User: The target is Late endosomal/lysosomal adaptor and MAPK and MTOR activator 5 from Caenorhabditis, possibly just one domain of it. Where does this 69-residue minibinder sit on it?

Target: MEAKLNQNIQKMMTHVGANGVCVADINGLPMISKGNLDSRIAASSTLMMSDARNFSNSTKNENPIITLHSTNGSKLTIVNKLGETVTLHSK

Starting binder: SKEPEELKRKIIRHFLDMIDGDEKNPNLIEEFGLEDGNSKITLIVEYSSGVVIRPLITLDDFLEVEEEN

In silico complex, binder last:
Amino acid sequence: MEAKLNQNIQKMMTHVGANGVCVADINGLPMISKGNLDSRIAASSTLMMSDARNFSNSTKNENPIITLHSTNGSKLTIVNKLGETVTLHSK
Amino acid sequence: SKEPEELKRKIIRHFLDMIDGDEKNPNLIEEFGLEDGNSKITLIVEYSSGVVIRPLITLDDFLEVEEEN
């Protein structure tokens, strides 16, 4: 049962080419972390998503996609899925 | 009265908090190449409405945010 959950997370990481993932609940508490992302980033990622969502109140309250991309090839992608903040690192 | 620059500053502060320390993640500063001094970070915020906010984030932007506070 837990093997299926871990397998689904691993499939997602492989599909998008991620080297790390951190999933935070609606309160910014870590639910899952794998690879090169530590659970301690959950609060910061949730705050980034909250700021982006609050910025959009002059548009519809949507689930923005936040990308931080370094010129050295590292990329951090932050999305909201069903109230959870998912952070992905890829390179 | 929301300004893209204000969003950039808020996200920069959270990114700095995120990279402040790690025990399992060996250092996002190193992963993003910020120690080189030549690396730049592009921030992109994409909304489903099609609005895109793309301020460029550099080490100098971080220093400017610190000076303004």

Model: It covers a helical face and the neighbouring strand edge. The binder's first helix lies against target M48, D51 and F55, while its first strand pairs with target I65, T67 and H69. The structures and binding outcomes here are all computer predictions, not measurements.

User: Take the best design so far as the parent each time. How does N25Q/V45L compare with the starting binder?

Model: It probably binds about as well, so the parent stays. Binder Q25 loses the hydrogen bond that asparagine makes to the target's N36 backbone. On the strand, L45 keeps the contact with target I66 and also reaches A52. The loss and gain may cancel, or both may be minor.

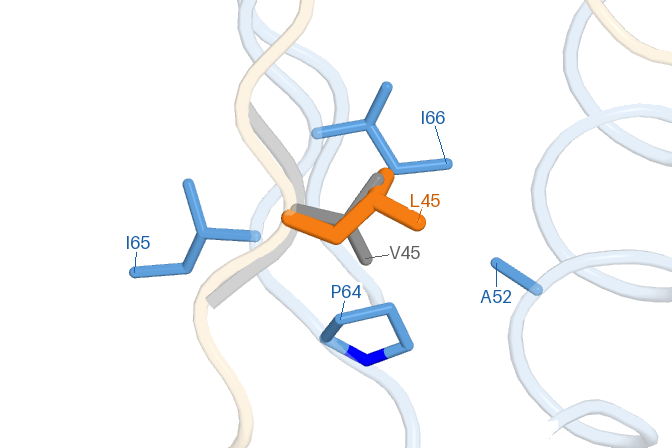
V45L near target A52, P64, I65 and I66, with the old side chain gray, the new one orange and target residues blue. Each close-up shows one of several predicted models, with close polar atoms joined by dashes; some don't hold up in repeat predictions, and the text doesn't count them.

User: Does E31Q/T42F raise, lower or preserve binding?

Model: It is predicted to preserve it, and neither replacement is kept. Binder Q31 retains the backbone hydrogen bonds to target N72 and S74 and adds contact with H89. Binder F42 pairs with target H69 through the backbone, as threonine does. Such bonds need no particular side chain, which may explain the tolerance.

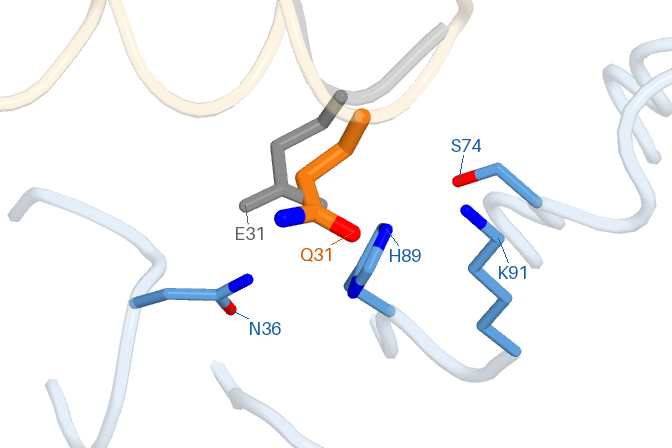
E31Q beside target N36, S74, H89 and K91.

User: Could F15V/T42L boost affinity?

Model: Yes, it likely does, and this design becomes the parent. The smaller binder V15 still touches target M48 and L68, and L42 keeps the backbone pairing with target H69. Elsewhere, binder L7 gains contact with target A52, but binder D22 sits near the like-charged target D38. The contacts don't clearly explain the gain.

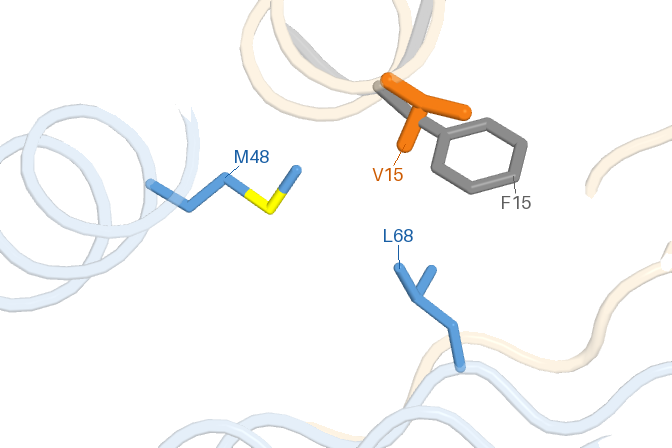
F15V next to target M48 and L68.

User: With G21A/E31L, would the complex be more or less stable?

Model: More stable, the model predicts, so both carry forward. Binder A21 rests against target R40, which glycine only grazes, and alanine generally steadies a helix. Binder L31 gives up glutamate's hydrogen bonds and its salt bridge to target K91 in this parent, lying against target H89 instead. Those polar links seem dispensable, though either replacement could supply the gain.

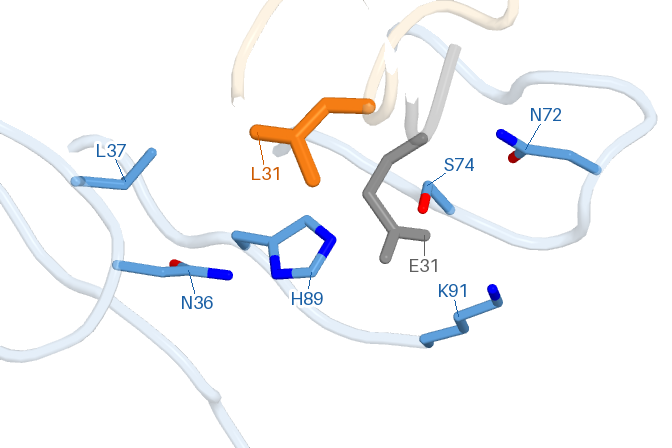
E31L among target N36, L37, N72, S74, H89 and K91.

User: Does L31H/E46L make a better binder?

Model: No, a worse one by prediction, and the parent stands. Binder H31 stays against target H89 and adds hydrogen bonds to it and N36. Binder L46 keeps glutamate's backbone pairing with target I65. The contacts don't explain the drop, although new hydrogen bonds may not repay the cost of stripping water from polar groups.

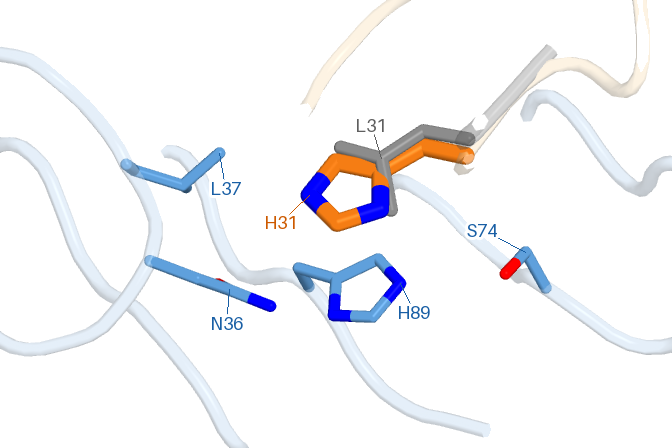
L31H with target N36, L37, S74 and H89.

User: How does H14N/D22Q/E23K fare against the parent?

Model: It probably underperforms and is set aside. Binder N14 still hydrogen-bonds to target D51 but no longer reaches L47. Binder Q22 removes the repulsion with target D38 and bonds to the N36 and D38 backbone, while K23 forfeits glutamate's salt bridge to target R40. The losses may outweigh the new bonds.

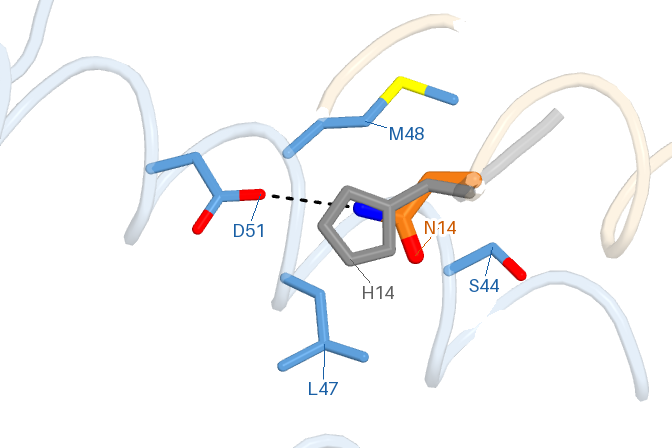
H14N facing target S44, L47, M48 and D51.

User: What does E30D/Y47M do to binding?

Model: It lowers predicted binding, so the parent is unchanged. Binder D30 keeps the backbone bond to target N72. Binder M47 still lies against target S56, E62 and P64 and picks up F55, but it has no hydroxyl for tyrosine's hydrogen bond to the target A52 backbone. That missing anchor is the likelier cause.

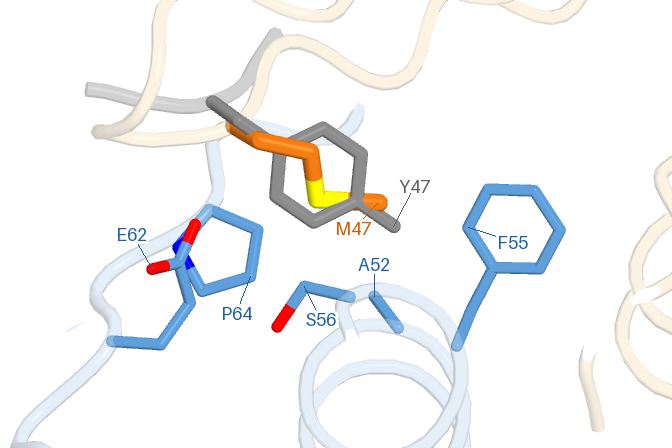
Y47M amid target A52, F55, S56, E62 and P64.

User: Could I11E/I53S strengthen the interaction?

Model: No, it likely weakens it sharply, and both are discarded. Binder E11 still touches target M48, but puts a charge against a greasy side chain, which is usually costly. Binder S53 loses isoleucine's contact with target F55. Both strip hydrophobic surface from the interface.

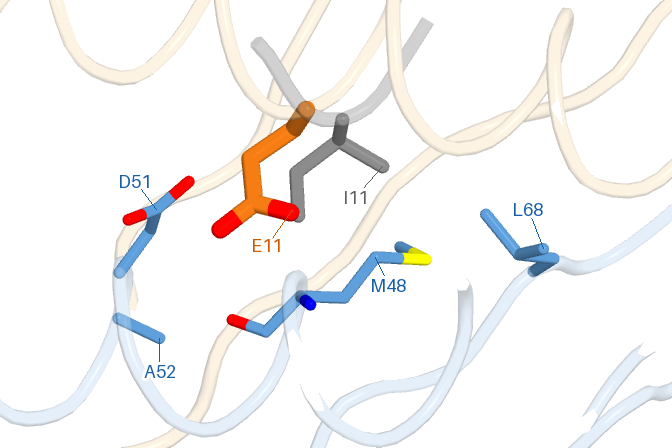
I11E near target M48, D51, A52 and L68.

User: How stable would the complex be with K2Y/I11W?

Model: Far less stable in the prediction, so the parent remains. Binder Y2 lies against target D51 and F55 but loses lysine's hydrogen bond to the N54 backbone. Binder W11 keeps target M48 and reaches A52, while binder L7 loses A52. Tryptophan may be too bulky here, crowding its neighbour away.

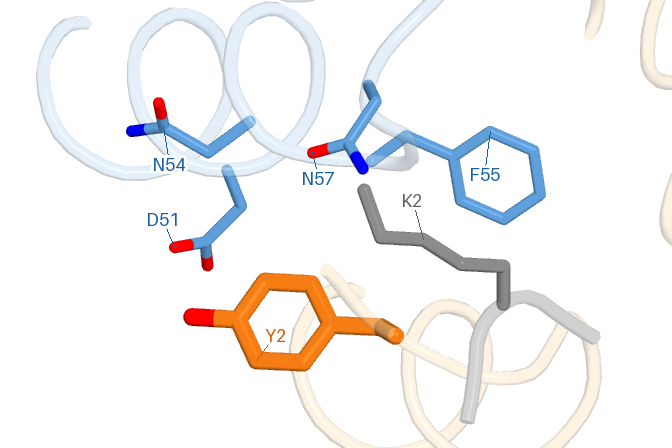
K2Y beside target D51, N54, F55 and N57.

User: Is P4K/A21P/L42T an improvement?

Model: No, it is predicted to bind much worse and is dropped. Binder K4 still touches target F55, and T42 retains the backbone pairing with target H69. Binder P21 loses alanine's contact with target R40. Proline lacks the backbone NH a helix needs, so distortion at the end of the first helix is plausible, though the other replacements may contribute.

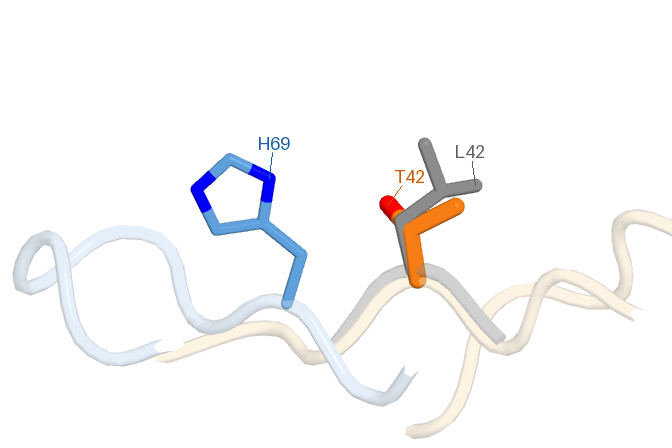
L42T opposite target H69.

User: Evaluate F32L/I53A against the parent.

Model: It probably matches the parent, which stays. Binder L32 loses the ring's contacts with target L68 and L76 but forms a backbone bond to S70. Binder A53 no longer reaches target F55. That contact therefore seems expendable, pointing to I11E as the likelier problem in I11E/I53S.

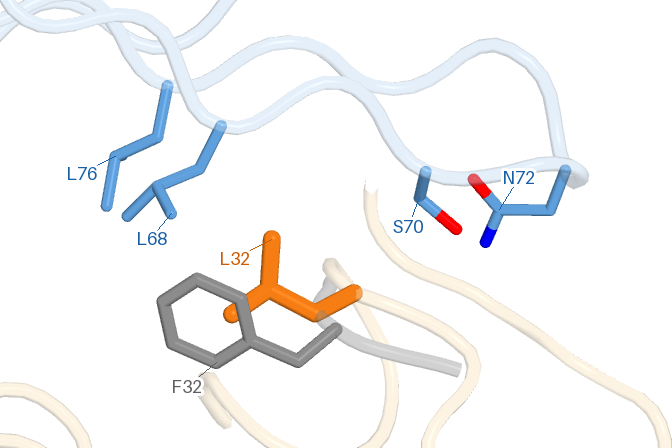
F32L with target L68, S70, N72 and L76.

User: Which way does P4I/V15F/D22Q move binding?

Model: It raises predicted binding, making this design the new parent. Binder I4 takes over proline's contact with target F55. The restored F15 sits against target M48 and L68, which valine only brushes in the outgoing parent. Binder Q22 trades repulsion with target D38 for hydrogen bonds to the N36 and D38 backbone and contact with L37.

None can take sole credit, and D22Q also appears in the weaker H14N/D22Q/E23K. Still, the return of phenylalanine hints that T42L drives the earlier F15V/T42L gain.

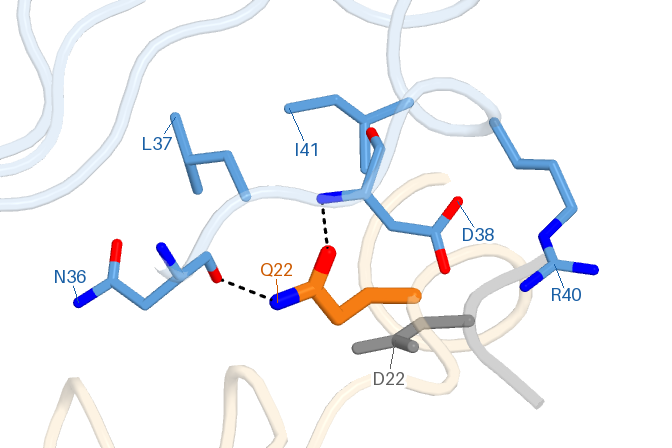
D22Q near target N36, L37, D38, R40 and I41.

User: Could Q22F/N38L/L42Q increase affinity?

Model: No, binding likely stays level, and none is retained. Binder F22 exchanges glutamine's hydrogen bonds for nonpolar contact spanning target L37, D38 and I41. Binder L38 loses only a glancing touch on target T71, and Q42 still pairs with target H69. Position 22 apparently accommodates quite different uncharged side chains.

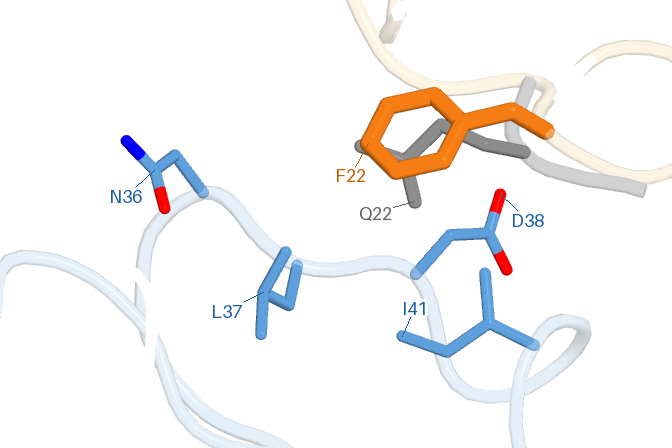
Q22F against target N36, L37, D38 and I41.

User: Would Q22E/F32L/Y47F leave the complex more or less stable?

Model: Much less stable, as modelled, so it is not carried forward. Binder E22 loses glutamine's hydrogen bonds and returns a negative charge to the loop facing target D38. Binder L32 keeps target S70 and L76 but loses S74, K75 and H89. Binder F47 cannot hydrogen-bond to the target A52 backbone. Binder I11 and F15 also slip off target M48. Since F32L is tolerated in an earlier parent, the other two replacements are stronger suspects.

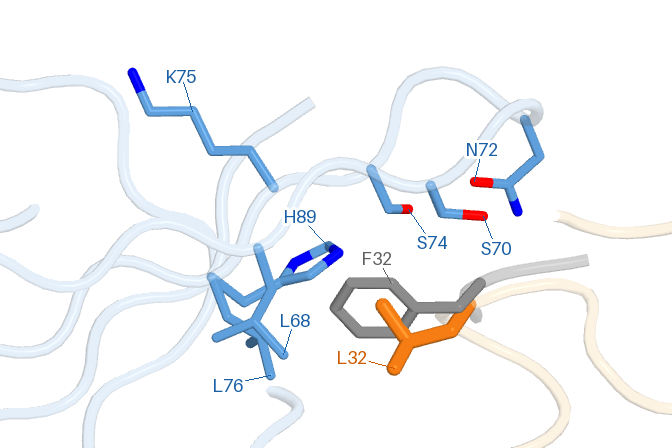
F32L among target L68, S70, N72, S74, K75, L76 and H89.

User: Does H14E/L42T improve the binder?

Model: No, it is expected to bind worse, and the parent holds. Binder E14 still touches target L47 and M48, but histidine's hydrogen bond to target D51 gives way to two negative charges close together. That repulsion is a likely cause. Binder T42 pairs with target H69 as before, though both designs that restore threonine do worse, so it may share the blame.

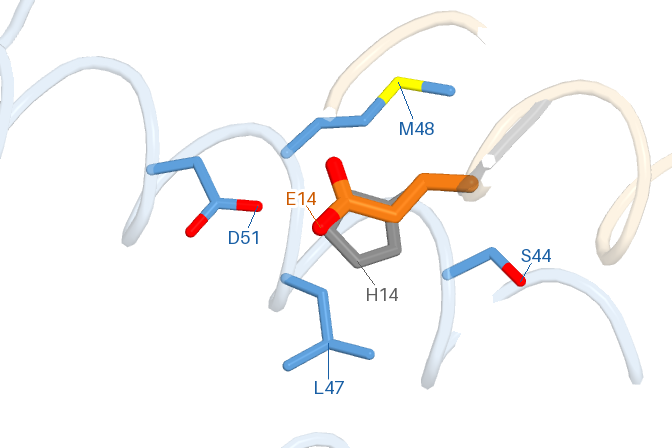
H14E facing target S44, L47, M48 and D51.

User: How does K10L/A21L/E23K compare with the parent?

Model: It probably performs about the same, so the parent is kept. Binder L10 still touches target D51, and L21 still rests on target R40. Binder K23 loses the salt bridge to R40 but gains a backbone bond to target D38. That bridge seems nonessential here, which casts more suspicion on H14N in H14N/D22Q/E23K.

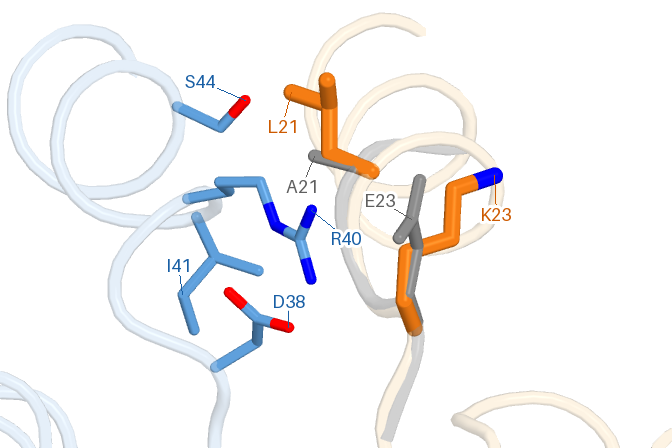
A21L and E23K near target D38, R40, I41 and S44.

User: Which design is best overall?

Model: The one produced by P4I/V15F/D22Q. Relative to the start it carries P4I/G21A/D22Q/E31L/T42L, and it is predicted to bind far better, with a confidently modelled interface.

Final binder: SKEIEELKRKIIRHFLDMIDAQEKNPNLIELFGLEDGNSKILLIVEYSSGVVIRPLITLDDFLEVEEEN

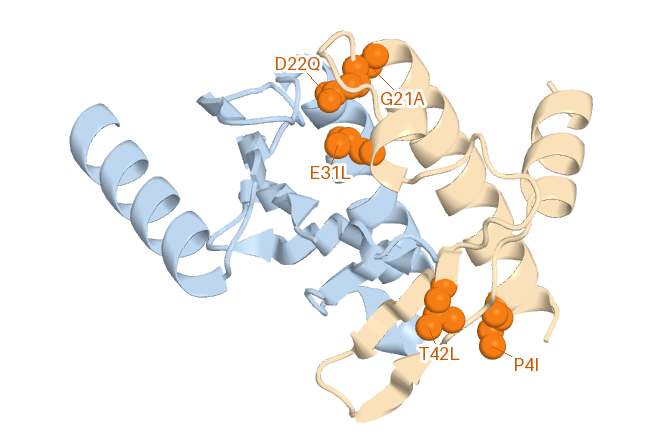
The whole final complex, with the target pale blue, the binder pale orange and side chains that differ from the start as orange spheres.

User: What does this target want from a binder?

Model: The predictions favor a hydrophobic helix face beside a paired strand, though the replacements come in groups, so single-position preferences are inferences. Binder I4, L7, I11, F15 and M18 cover the target surface around F55, M48 and L68, with a medium-sized aliphatic side chain apparently best at 11. Binder positions 42, 44 and 46 pair through the backbone with target H69, T67 and I65, and leucine features at 42 in every improved design.

Two polar anchors look worth keeping: binder H14 to target D51, and the binder Y47 hydroxyl to the target A52 backbone. The predictions also favor alanine or leucine at binder 21 against target R40, an uncharged residue at 22 near target D38, and leucine at 31 against target H89.

They argue against charge or great bulk at binder 11, proline at 21, acidic side chains at 14 or 22, and losing the tyrosine at 47.